# Side-chain replacements in a minibinder against a group II intron maturase domain protein

The target is a group II intron maturase-specific domain-containing protein from Burkholderiaceae, possibly just one domain of it.

Target sequence: MPDGYKKRLRSYDFLGQNIRRYGKKLLIEPARKNVQSFLKKARDIIRRLWSAPQHRLIDALNPVIAGWAMYHRHVVAQETLSYVDSHIWYAIWQWAKRRHPKKRPDWVRRRYFHQIGVRRWVFGVATDEVDNSGHPLLQTLRTAASVTIERHPKVQSDANPYDREWYTYFAQRAAIRSRVSRARRKGNGRS

Starting binder: MEEELEETKRLVREVREEFKKLYREHFEEQMEIVKELGLPRRVEREIERNLRKQFRKTMKEIRETFKELLEDVEEFFREEEERERR

Predicted complex (target, then binder):
């Protein structure tokens, strides 16, 4: 069998083991204590920066969110990521509202949150940079969800195969499979 | 104060719906990736079944989390009313 066939069988084994090992109990218990510690860290940053400009808050939070989400992307269940994103949003909302106690909620929303495409609640601030159309580029706060969707183009590590295989192999396999399918249509009549 | 409370709750519910959309998109992307792997059909169905179960848990978690956040909003405004009476 070609090496590609064996690689496909390995992906199946790792993914199947990943599903069997991520029983509800195992994933929930270790992540809970880590989740609360992470939220405490994020909340502490938000409280310490209560009078800071928005860009400073984003600069402080993005590395923490990205690092946590990337490190845990394969062992933390999606319901846990949504819990984190929801609580970070609420803490950010309180930070924004506290700075403007006499302003209406809609005013506070328009002041600190932007619509980007279909997303209407992007926490962000204009930078000095502009896009090709001359509109200011926004510095935005990342969600844990957005970090876990990103591809990893790098070589597989010796680490836990579940931590890297979910996104890396799926993204690589999807790209390879699209190219193979396109090439088969173009060059043959085997189907 | 009551107008501000209701306005805040409306915005919180808007964010709840936005998070539902965000995690649905993530789930749909995972489902598309699985279909492109060329796995045996039995294995593919097992993985898809588990992803759907995960998705249902995620939607439930969002609803429960935002129920708690709405309760916190109500508590905040009640405490502010008591503070202003002084």
């Amino acid at each position: 069998m070609p090496d590609g066939y064996k690689k496909r069988l390995r992906s199946y084994d790792f993914l199947g083991q990943n599903i069997r090992r991520y029983g509800k109990k195992l994933l929930i218990e270790p992540a809970r204590k880590n989740v609360q510690s992470f939220l405490k860290k994020a909340r502490d940053i938000i409280r310490r920066l209560w009078s800071a400009p928005q860009h400073r808050l984003i600069d402080a939070l993005n590395p923490v969110i990205a690092g946590w989400a990337m490190y845990h992307r394969h062992v933390v269940a999606q319901e846990t990521l949504s819990y984190v994103d929801s609580h970070i949003w609420y803490a950010i909302w309180q930070w924004a509202k506290r700075r403007h106690p006499k302003k209406r909620p809609d005013w506070v929303r328009r002041r600190y949150f932007h619509q980007i495409g279909v997303r209407r609640w992007v926490f962000g601030v204009a930078t000095d940079e502009v896009d090709n159309s001359g509109h200011p580029l926004l510095q935005t706060l990342r969600t844990a969800a957005s970090v876990t969707i990103e591809r990893h183009p790098k070589v597989q590590s010796d680490a836990n195969p579940y931590d890297r295989e979910w996104y890396t192999y799926f993204a690589q396999r999807a790209a390879i499979r699209s190219r193979v399918s396109r090439a088969r249509r173009k060059g043959n009549g085997r189907s | 104060m009551e107008e501000e409370l209701e306005e805040t709750k409306r915005l919180v519910r808007e964010v709840r719906e936005e998070f539902k959309k965000l995690y649905r998109e993530h789930f749909e992307e995972q489902m598309e990736i699985v279909k492109e792997l060329g796995l045996p059909r039995r294995v593919e169905r097992e993985i898809e079944r588990n992803l759907r179960k995960q998705f249902r848990k995620t939607m439930k978690e969002i609803r429960e989390t935002f129920k708690e956040l709405l309760e916190d909003v109500e508590e905040f405004f009640r405490e502010e009313e008591e503070r202003e009476r002084r």

Every structure and outcome here is a prediction, with no binding measurements behind it.

## Glu7Pro, Gln30Asn and Lys57Gln

With Glu7Pro, Gln30Asn and Lys57Gln, the variant scores far below the starting design, our first baseline. No reliable binding mode emerges. In the baseline's first helix, Glu7 forms a salt bridge with target Arg104 and a hydrogen bond to the backbone of target Asp106. Proline can do neither and distorts helices, making it the likeliest culprit, since binder Gln30 and Lys57 only graze the target.

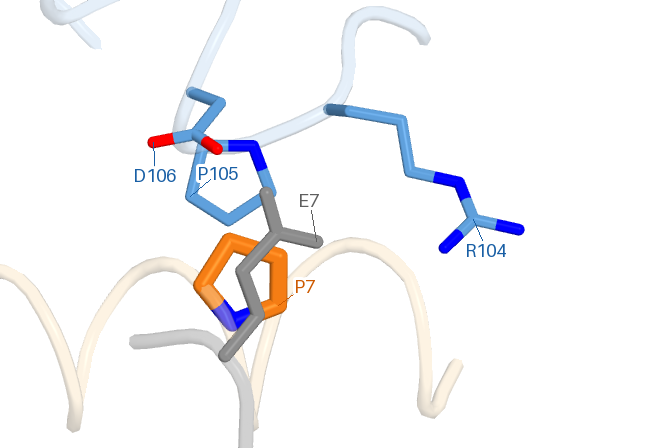
Glu7Pro, overlaid on the baseline pose near Arg104, Pro105 and Asp106, with the old side chain gray, the new one orange and target residues blue. Each close-up shows one of several predicted models, with close polar atoms joined by dashes; only those that persist from model to model count as bonds in the text.

## His26Leu and Thr65Leu

Combining His26Leu with Thr65Leu is computed to be strongly unfavorable. Binder His26 hydrogen-bonds to target Gln78 and rests against Thr148 and Ile149, while Thr65, on the binder's second helix, meets target His87. Leucine's side chain cannot hydrogen-bond, which may matter at 26, but the variant's placement is too uncertain to confirm this.

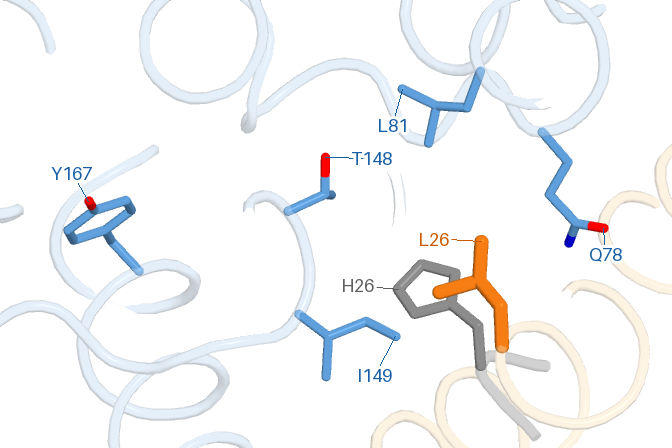
His26Leu with target Gln78, Thr148 and Ile149.

## Glu18Trp and Glu29Val

Glu18Trp and Glu29Val sharply decrease predicted affinity, leaving no dependable model of the complex. Binder Glu18 lies along the target's Arg119–Trp121 loop and hydrogen-bonds to the Arg120 backbone. A bulky, neutral ring may suit this positive loop poorly. Binder Glu29 only brushes target Ile149, so it has less to lose.

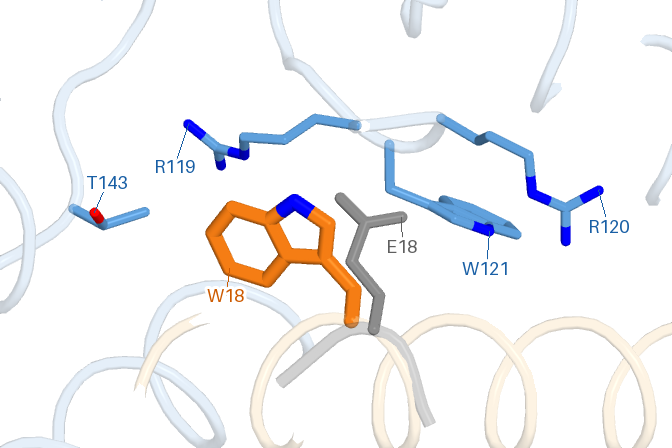
Glu18Trp, overlaid on the baseline pose beside target Arg119, Arg120 and Trp121.

## Phe19Val and Glu61Asp

Under Phe19Val and Glu61Asp, the modelled interface deteriorates severely. Binder Phe19 covers target Asp85, Ser86 and Trp89, and binder Glu61 leans on target Glu79 and Tyr83. Both replacements shorten the side chain, so lost packing is plausible, although the variant cannot be positioned with confidence.

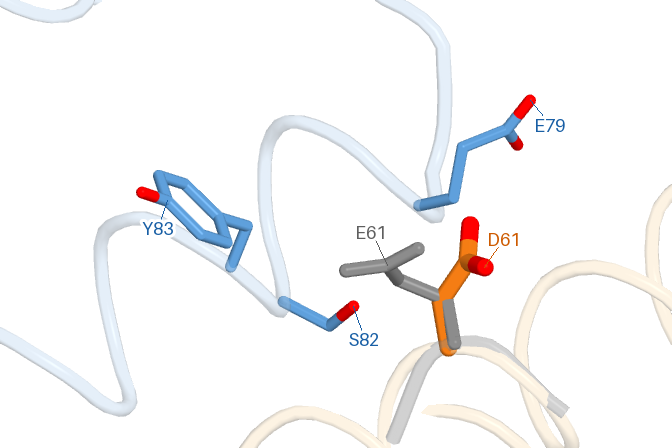
Glu61Asp near target Glu79, Ser82 and Tyr83.

## Leu11Phe and Val15Leu

The variant carrying Leu11Phe and Val15Leu scores far below the baseline. These binder positions, a helical turn apart, share target Trp121, with Leu11 also touching Pro105 and Val15 touching Trp89. The chemistry stays hydrophobic, yet no convincing complex forms. Enlarging both may overcrowd the patch.

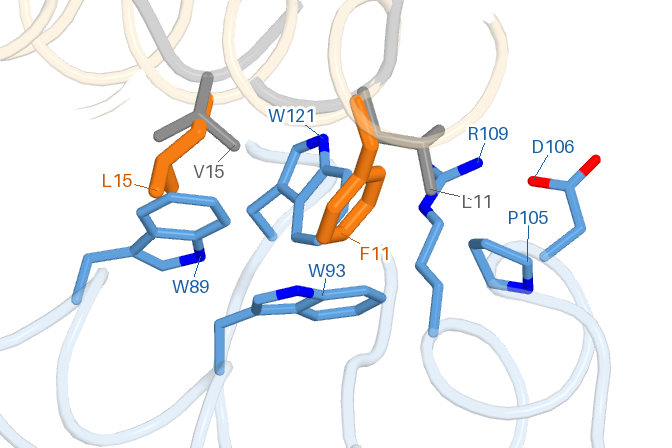
Leu11Phe and Val15Leu, overlaid on the baseline pose among target Trp89, Pro105 and Trp121.

## Leu11Met, Leu37Ala and Lys57Arg

Predicted affinity increases with Leu11Met, Leu37Ala and Lys57Arg, and this variant becomes the baseline. Flexible, unbranched Met11 keeps target Pro105 and Trp121 while reaching Asp106 and Arg109. Arg57 forms salt bridges with target Glu79, which lysine only grazed, and Asp158. Ala37 gives up leucine's contact with target Phe170.

The binder also shifts, bringing its Gln30 and Ile33 against the target's Pro153–Val155 stretch. The added reach at 11 and 57 plausibly helps, but no replacement can be credited alone.

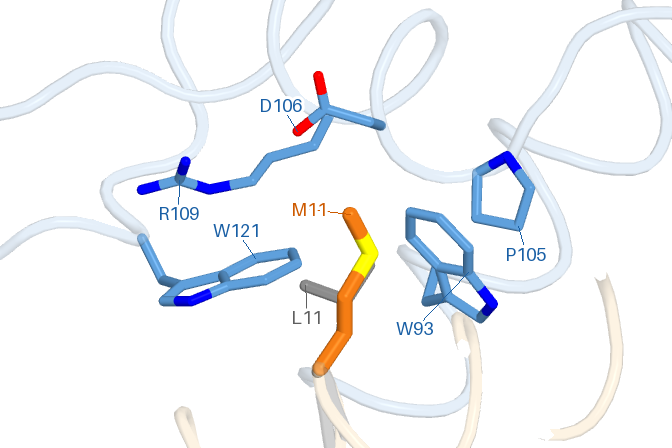
Leu11Met with target Pro105, Asp106, Arg109 and Trp121.

## Thr8Tyr and Glu14Tyr

Thr8Tyr together with Glu14Tyr is computed to be highly unfavorable, with no trustworthy docked arrangement. Binder Thr8 sits just at the edge of target Trp93 and Pro105, where a ring may not fit. Tyrosine at 14 also removes the charge behind glutamate's salt bridge to target Arg120.

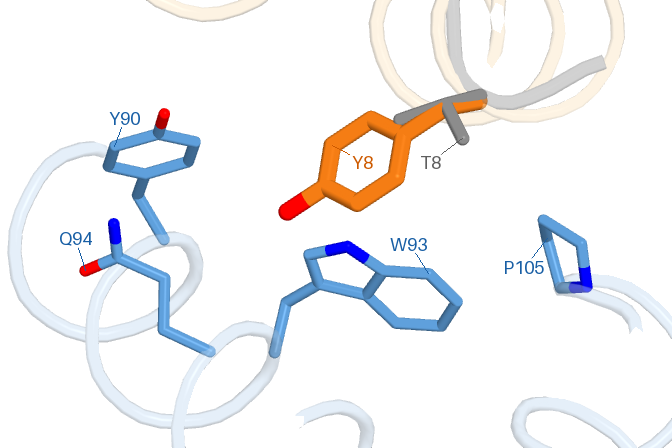
Thr8Tyr, overlaid on the baseline pose near target Trp93 and Pro105.

## Val15Ile, Glu18Ala and Tyr23Phe

Val15Ile, Glu18Ala and Tyr23Phe bring a steep decrease in predicted affinity. Ile15 adds bulk beside target Trp89 and Trp121, and Ala18 cannot keep the baseline's salt bridge to target Arg119. Phe23 lacks the hydroxyl of Tyr23, which hydrogen-bonds to target Asp85 and the backbone of Leu81 and Ser82. Lost polar contacts are a reasonable explanation, though the variant's binding mode is unresolved.

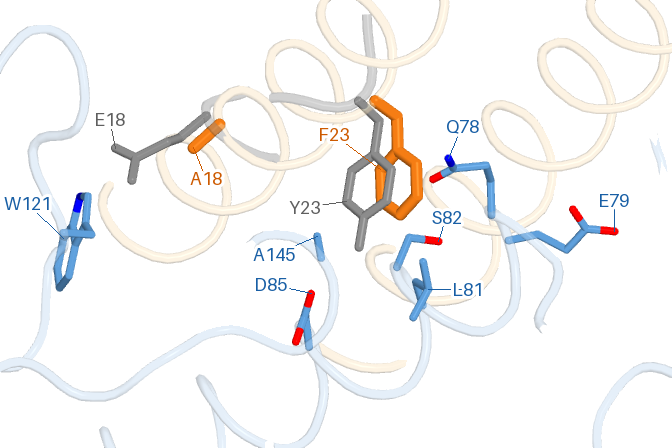
Tyr23Phe and Glu18Ala, overlaid on the baseline pose with target Leu81, Ser82, Asp85 and Trp121.

## Val15Gly, His26Arg and Ile47Val

With Val15Gly, His26Arg and Ile47Val, the modelled interface deteriorates greatly. In a shifted complex, Gly15 hardly reaches target Trp89 and Trp121, and binder Val12 also loses Trp89. Arg26 hydrogen-bonds to target Thr148 instead of Gln78, while position 47 moves from target Tyr162 to Trp166. Glycine probably costs both packing and helix stability, although its share is not isolated.

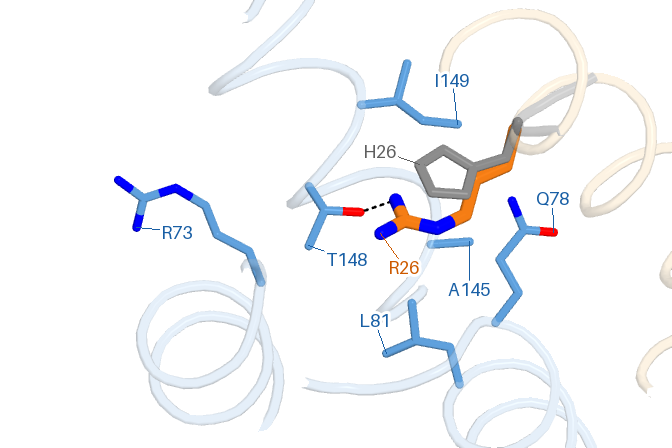
His26Arg near target Gln78, Thr148 and Ile149, with the old binder overlaid on the new pose.

## Ile33Glu and Glu36Arg

The Ile33Glu and Glu36Arg variant scores below the baseline. Binder Ile33 rests on target Pro153, Lys154 and Val155, whereas glutamate makes no lasting contact. The binder shifts, and its Gln30 and Val34 leave Val155 too. Position 36 engages the target in neither form, which points toward the lost hydrophobic contact at 33.

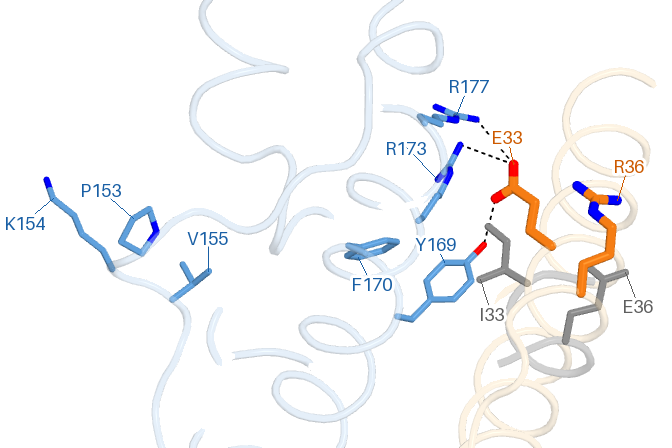
Ile33Glu and Glu36Arg with target Pro153, Lys154, Val155 and Arg173.

## Glu18Asp, Val34Glu and Arg57Gln

Introducing Glu18Asp, Val34Glu and Arg57Gln is computed to be very unfavorable, and the binder finds no well-defined position. Gln57 cannot form salt bridges with target Glu79 and Asp158, and Glu34 puts a charge where valine met target Val155. Asp18 keeps its negative charge beside the target's arginine loop, so it need not share the blame.

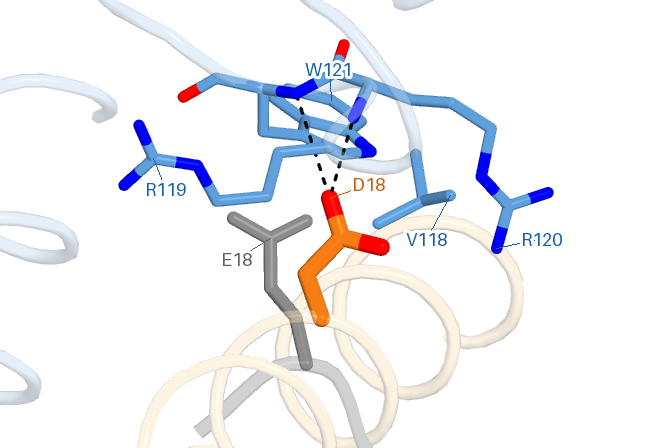
Glu18Asp beside target Val118, Arg119, Arg120 and Trp121.

## Glu14Met and Glu46Leu

Predicted affinity decreases with Glu14Met and Glu46Leu. The binder's salt bridge from 14 to target Arg120 and hydrogen bond from 46 to target Tyr162 give way to glancing contacts with Trp121 and Ile19. Binder Gln30 and Ile33 slide onto target Leu15. The new hydrophobic side chains seem to find too little surface to repay the lost polar bonds.

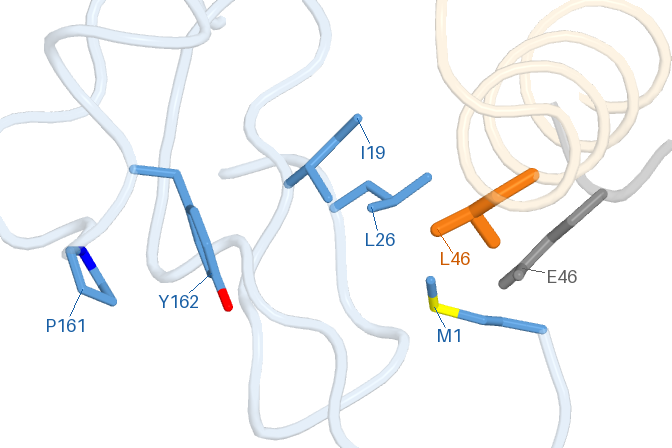
Glu46Leu near target Ile19 and Tyr162.

## Met11Gln and Arg57Gly

Met11Gln paired with Arg57Gly scores far below the baseline. Gln11 gains a hydrogen bond to the backbone of target Pro105 but no longer reaches Asp106 or Arg109. Gly57 forfeits the salt bridges to target Glu79 and Asp158 and may loosen the second helix. The binder shifts as well, losing contacts along target Pro153–Val155. Either replacement could drive the decline.

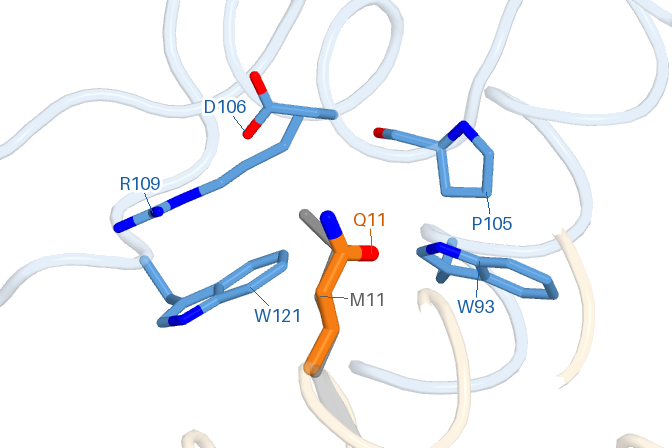
Met11Gln with target Pro105, Asp106, Arg109 and Trp121.

## Gln54Met and Thr58Tyr

After Gln54Met and Thr58Tyr, the modelled interface deteriorates drastically, and no credible placement remains. In the baseline, binder Gln54 hydrogen-bonds to target Asp158, and Thr58 to the backbone of target Glu79. Methionine cannot donate a hydrogen bond, and tyrosine may be too long for a site so close to the target's main chain.

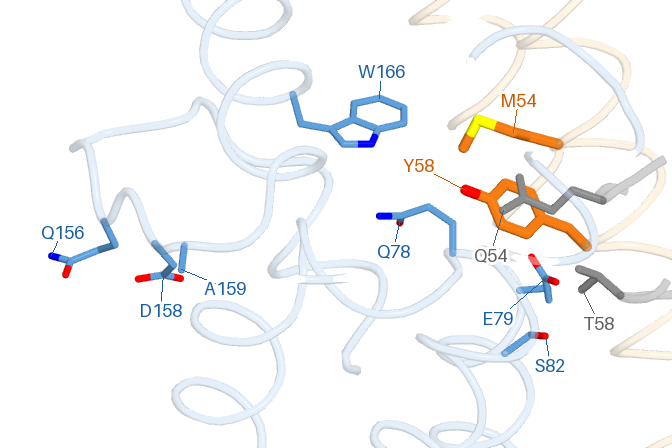
Gln54Met and Thr58Tyr near target Gln78, Glu79 and Asp158.

## Thr8Phe, Met11Val and Gln54Leu

Thr8Phe, Met11Val and Gln54Leu greatly decrease predicted affinity. The complex is too uncertain to inspect, but the baseline suggests reasons. Phe8 again places a ring near target Trp93, short Val11 probably cannot span Pro105, Arg109 and Trp121 as methionine does, and Leu54 cannot hydrogen-bond to target Asp158.

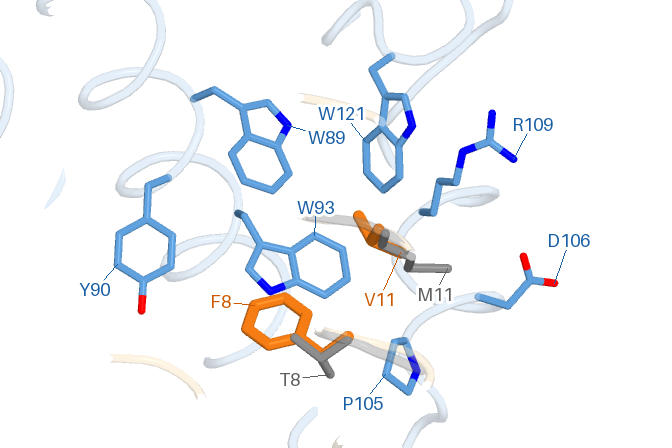
Thr8Phe and Met11Val, overlaid on the baseline pose near target Trp93, Pro105 and Trp121.

## Glu18Asp and Phe19Trp

With Glu18Asp and Phe19Trp, the modelled interface improves, and both replacements join the baseline. Asp18 moves its salt bridge from target Arg119 to Arg120, keeps the hydrogen bond to the Arg120 backbone and adds contact with Val118. Trp19 stays on target Asp85, reaches Arg119 and hydrogen-bonds to Ser86, which phenylalanine's ring cannot do.

Nearby, binder Glu14 loses its Arg120 salt bridge, and Tyr23 leaves target Leu81. Asp18 also appeared in a strongly unfavorable variant, so its value may depend on its companions, and Trp19 is not tested alone.

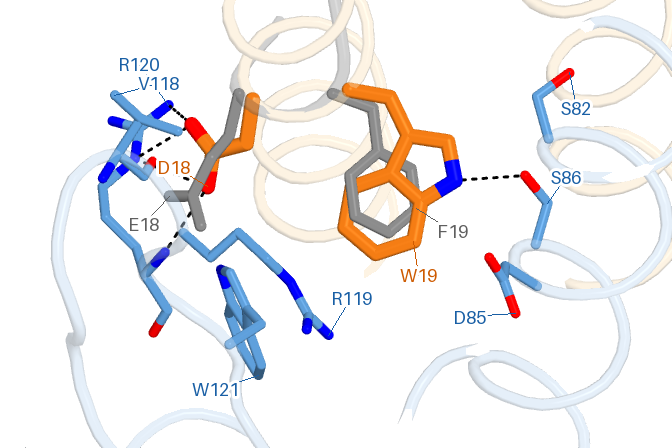
Glu18Asp and Phe19Trp near target Asp85, Ser86, Arg119 and Arg120, with the old binder overlaid on the new pose.

## Pro40Ser, Glu61Met and Leu69Phe

Pro40Ser, Glu61Met and Leu69Phe leave predicted affinity essentially unchanged, so the baseline stays. Ser40, in the binder's loop, gains a hydrogen bond to target Glu165. Met61 lies on target Glu79 and Tyr83 just as glutamate does, and Phe69 adds target His87 to its Ser86 and Tyr90 contacts. A shift costs the binder its Glu3 salt bridge to target Arg104 and its Thr58 hydrogen bond to Gln78, perhaps cancelling the gains.

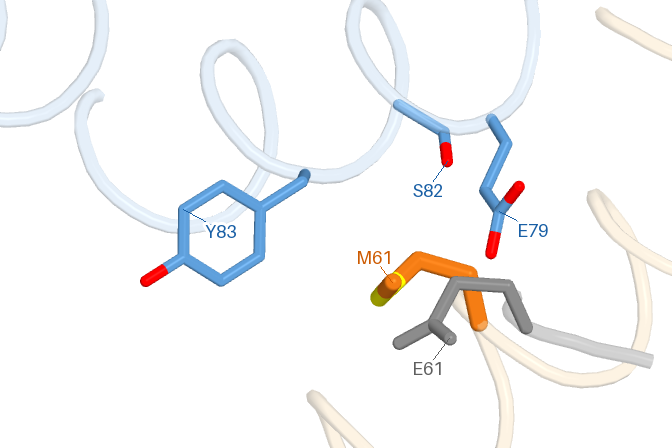
Glu61Met with target Glu79, Ser82 and Tyr83.

## Lys21Glu, Glu61Met and Leu69Phe

The variant with Lys21Glu, Glu61Met and Leu69Phe scores about level with the baseline and is not carried forward. Glu21 loses lysine's contact with target Val118, while Met61 and Phe69 meet the same target residues as in the previous variant. Both results suggest that 61 and 69 tolerate these hydrophobic side chains without clear benefit.

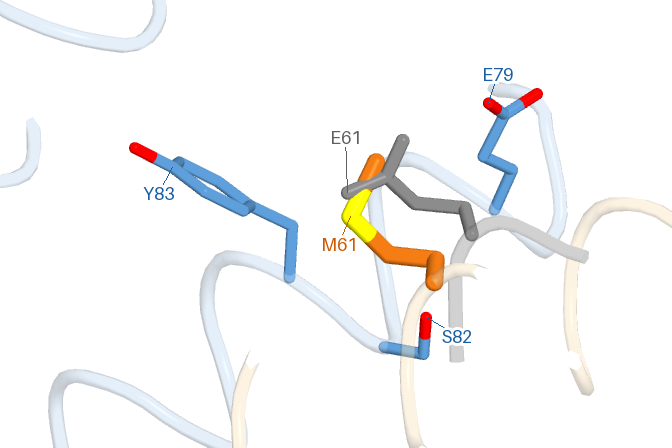
Glu61Met beside target Glu79, Ser82 and Tyr83.

## The resulting design

The best design carries Leu11Met, Glu18Asp, Phe19Trp, Leu37Ala and Lys57Arg. It scores far above the start, with a confidently predicted interface.

Final binder: MEEELEETKRMVREVREDWKKLYREHFEEQMEIVKEAGLPRRVEREIERNLRKQFRRTMKEIRETFKELLEDVEEFFREEEERERR

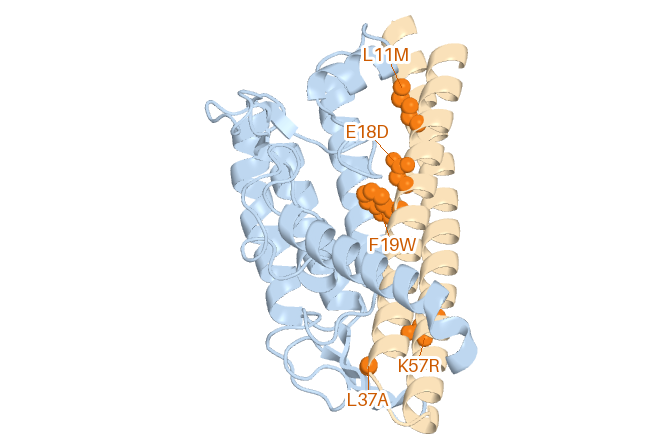
The final complex, with the target pale blue, the binder pale orange and side chains that differ from the start as orange spheres.

## What this target wants from a binder

Every variant combines replacements, so these preferences are inferences. On the binder's first helix, the predictions favor a flexible hydrophobic methionine at 11 against target Pro105 and Trp121, and a compact valine at 15 between target Trp89 and Trp121. They favor an acid at 18 facing the target's arginine loop, and a large aromatic at 19, with tryptophan able to hydrogen-bond to target Ser86. Binder Tyr23 and His26 combine packing with hydrogen bonds around target Gln78 and Ser82, while Glu3 and Glu4 pair with target Arg104 and Lys97.

On the second helix, the predictions favor arginine at 57 opposite target Glu79, with polar Gln54 and Thr58 beside target Gln78. Binder positions 61 and 69 appear more forgiving.

The predictions argue against proline or glycine in the contacting helices, aromatic rings at 8, and acids at 33 and 34. They also disfavor trading the polar groups at 14, 18, 23, 26 and 54 for hydrophobic ones: this target appears to reward close packing that keeps its hydrogen bonds and charge pairs.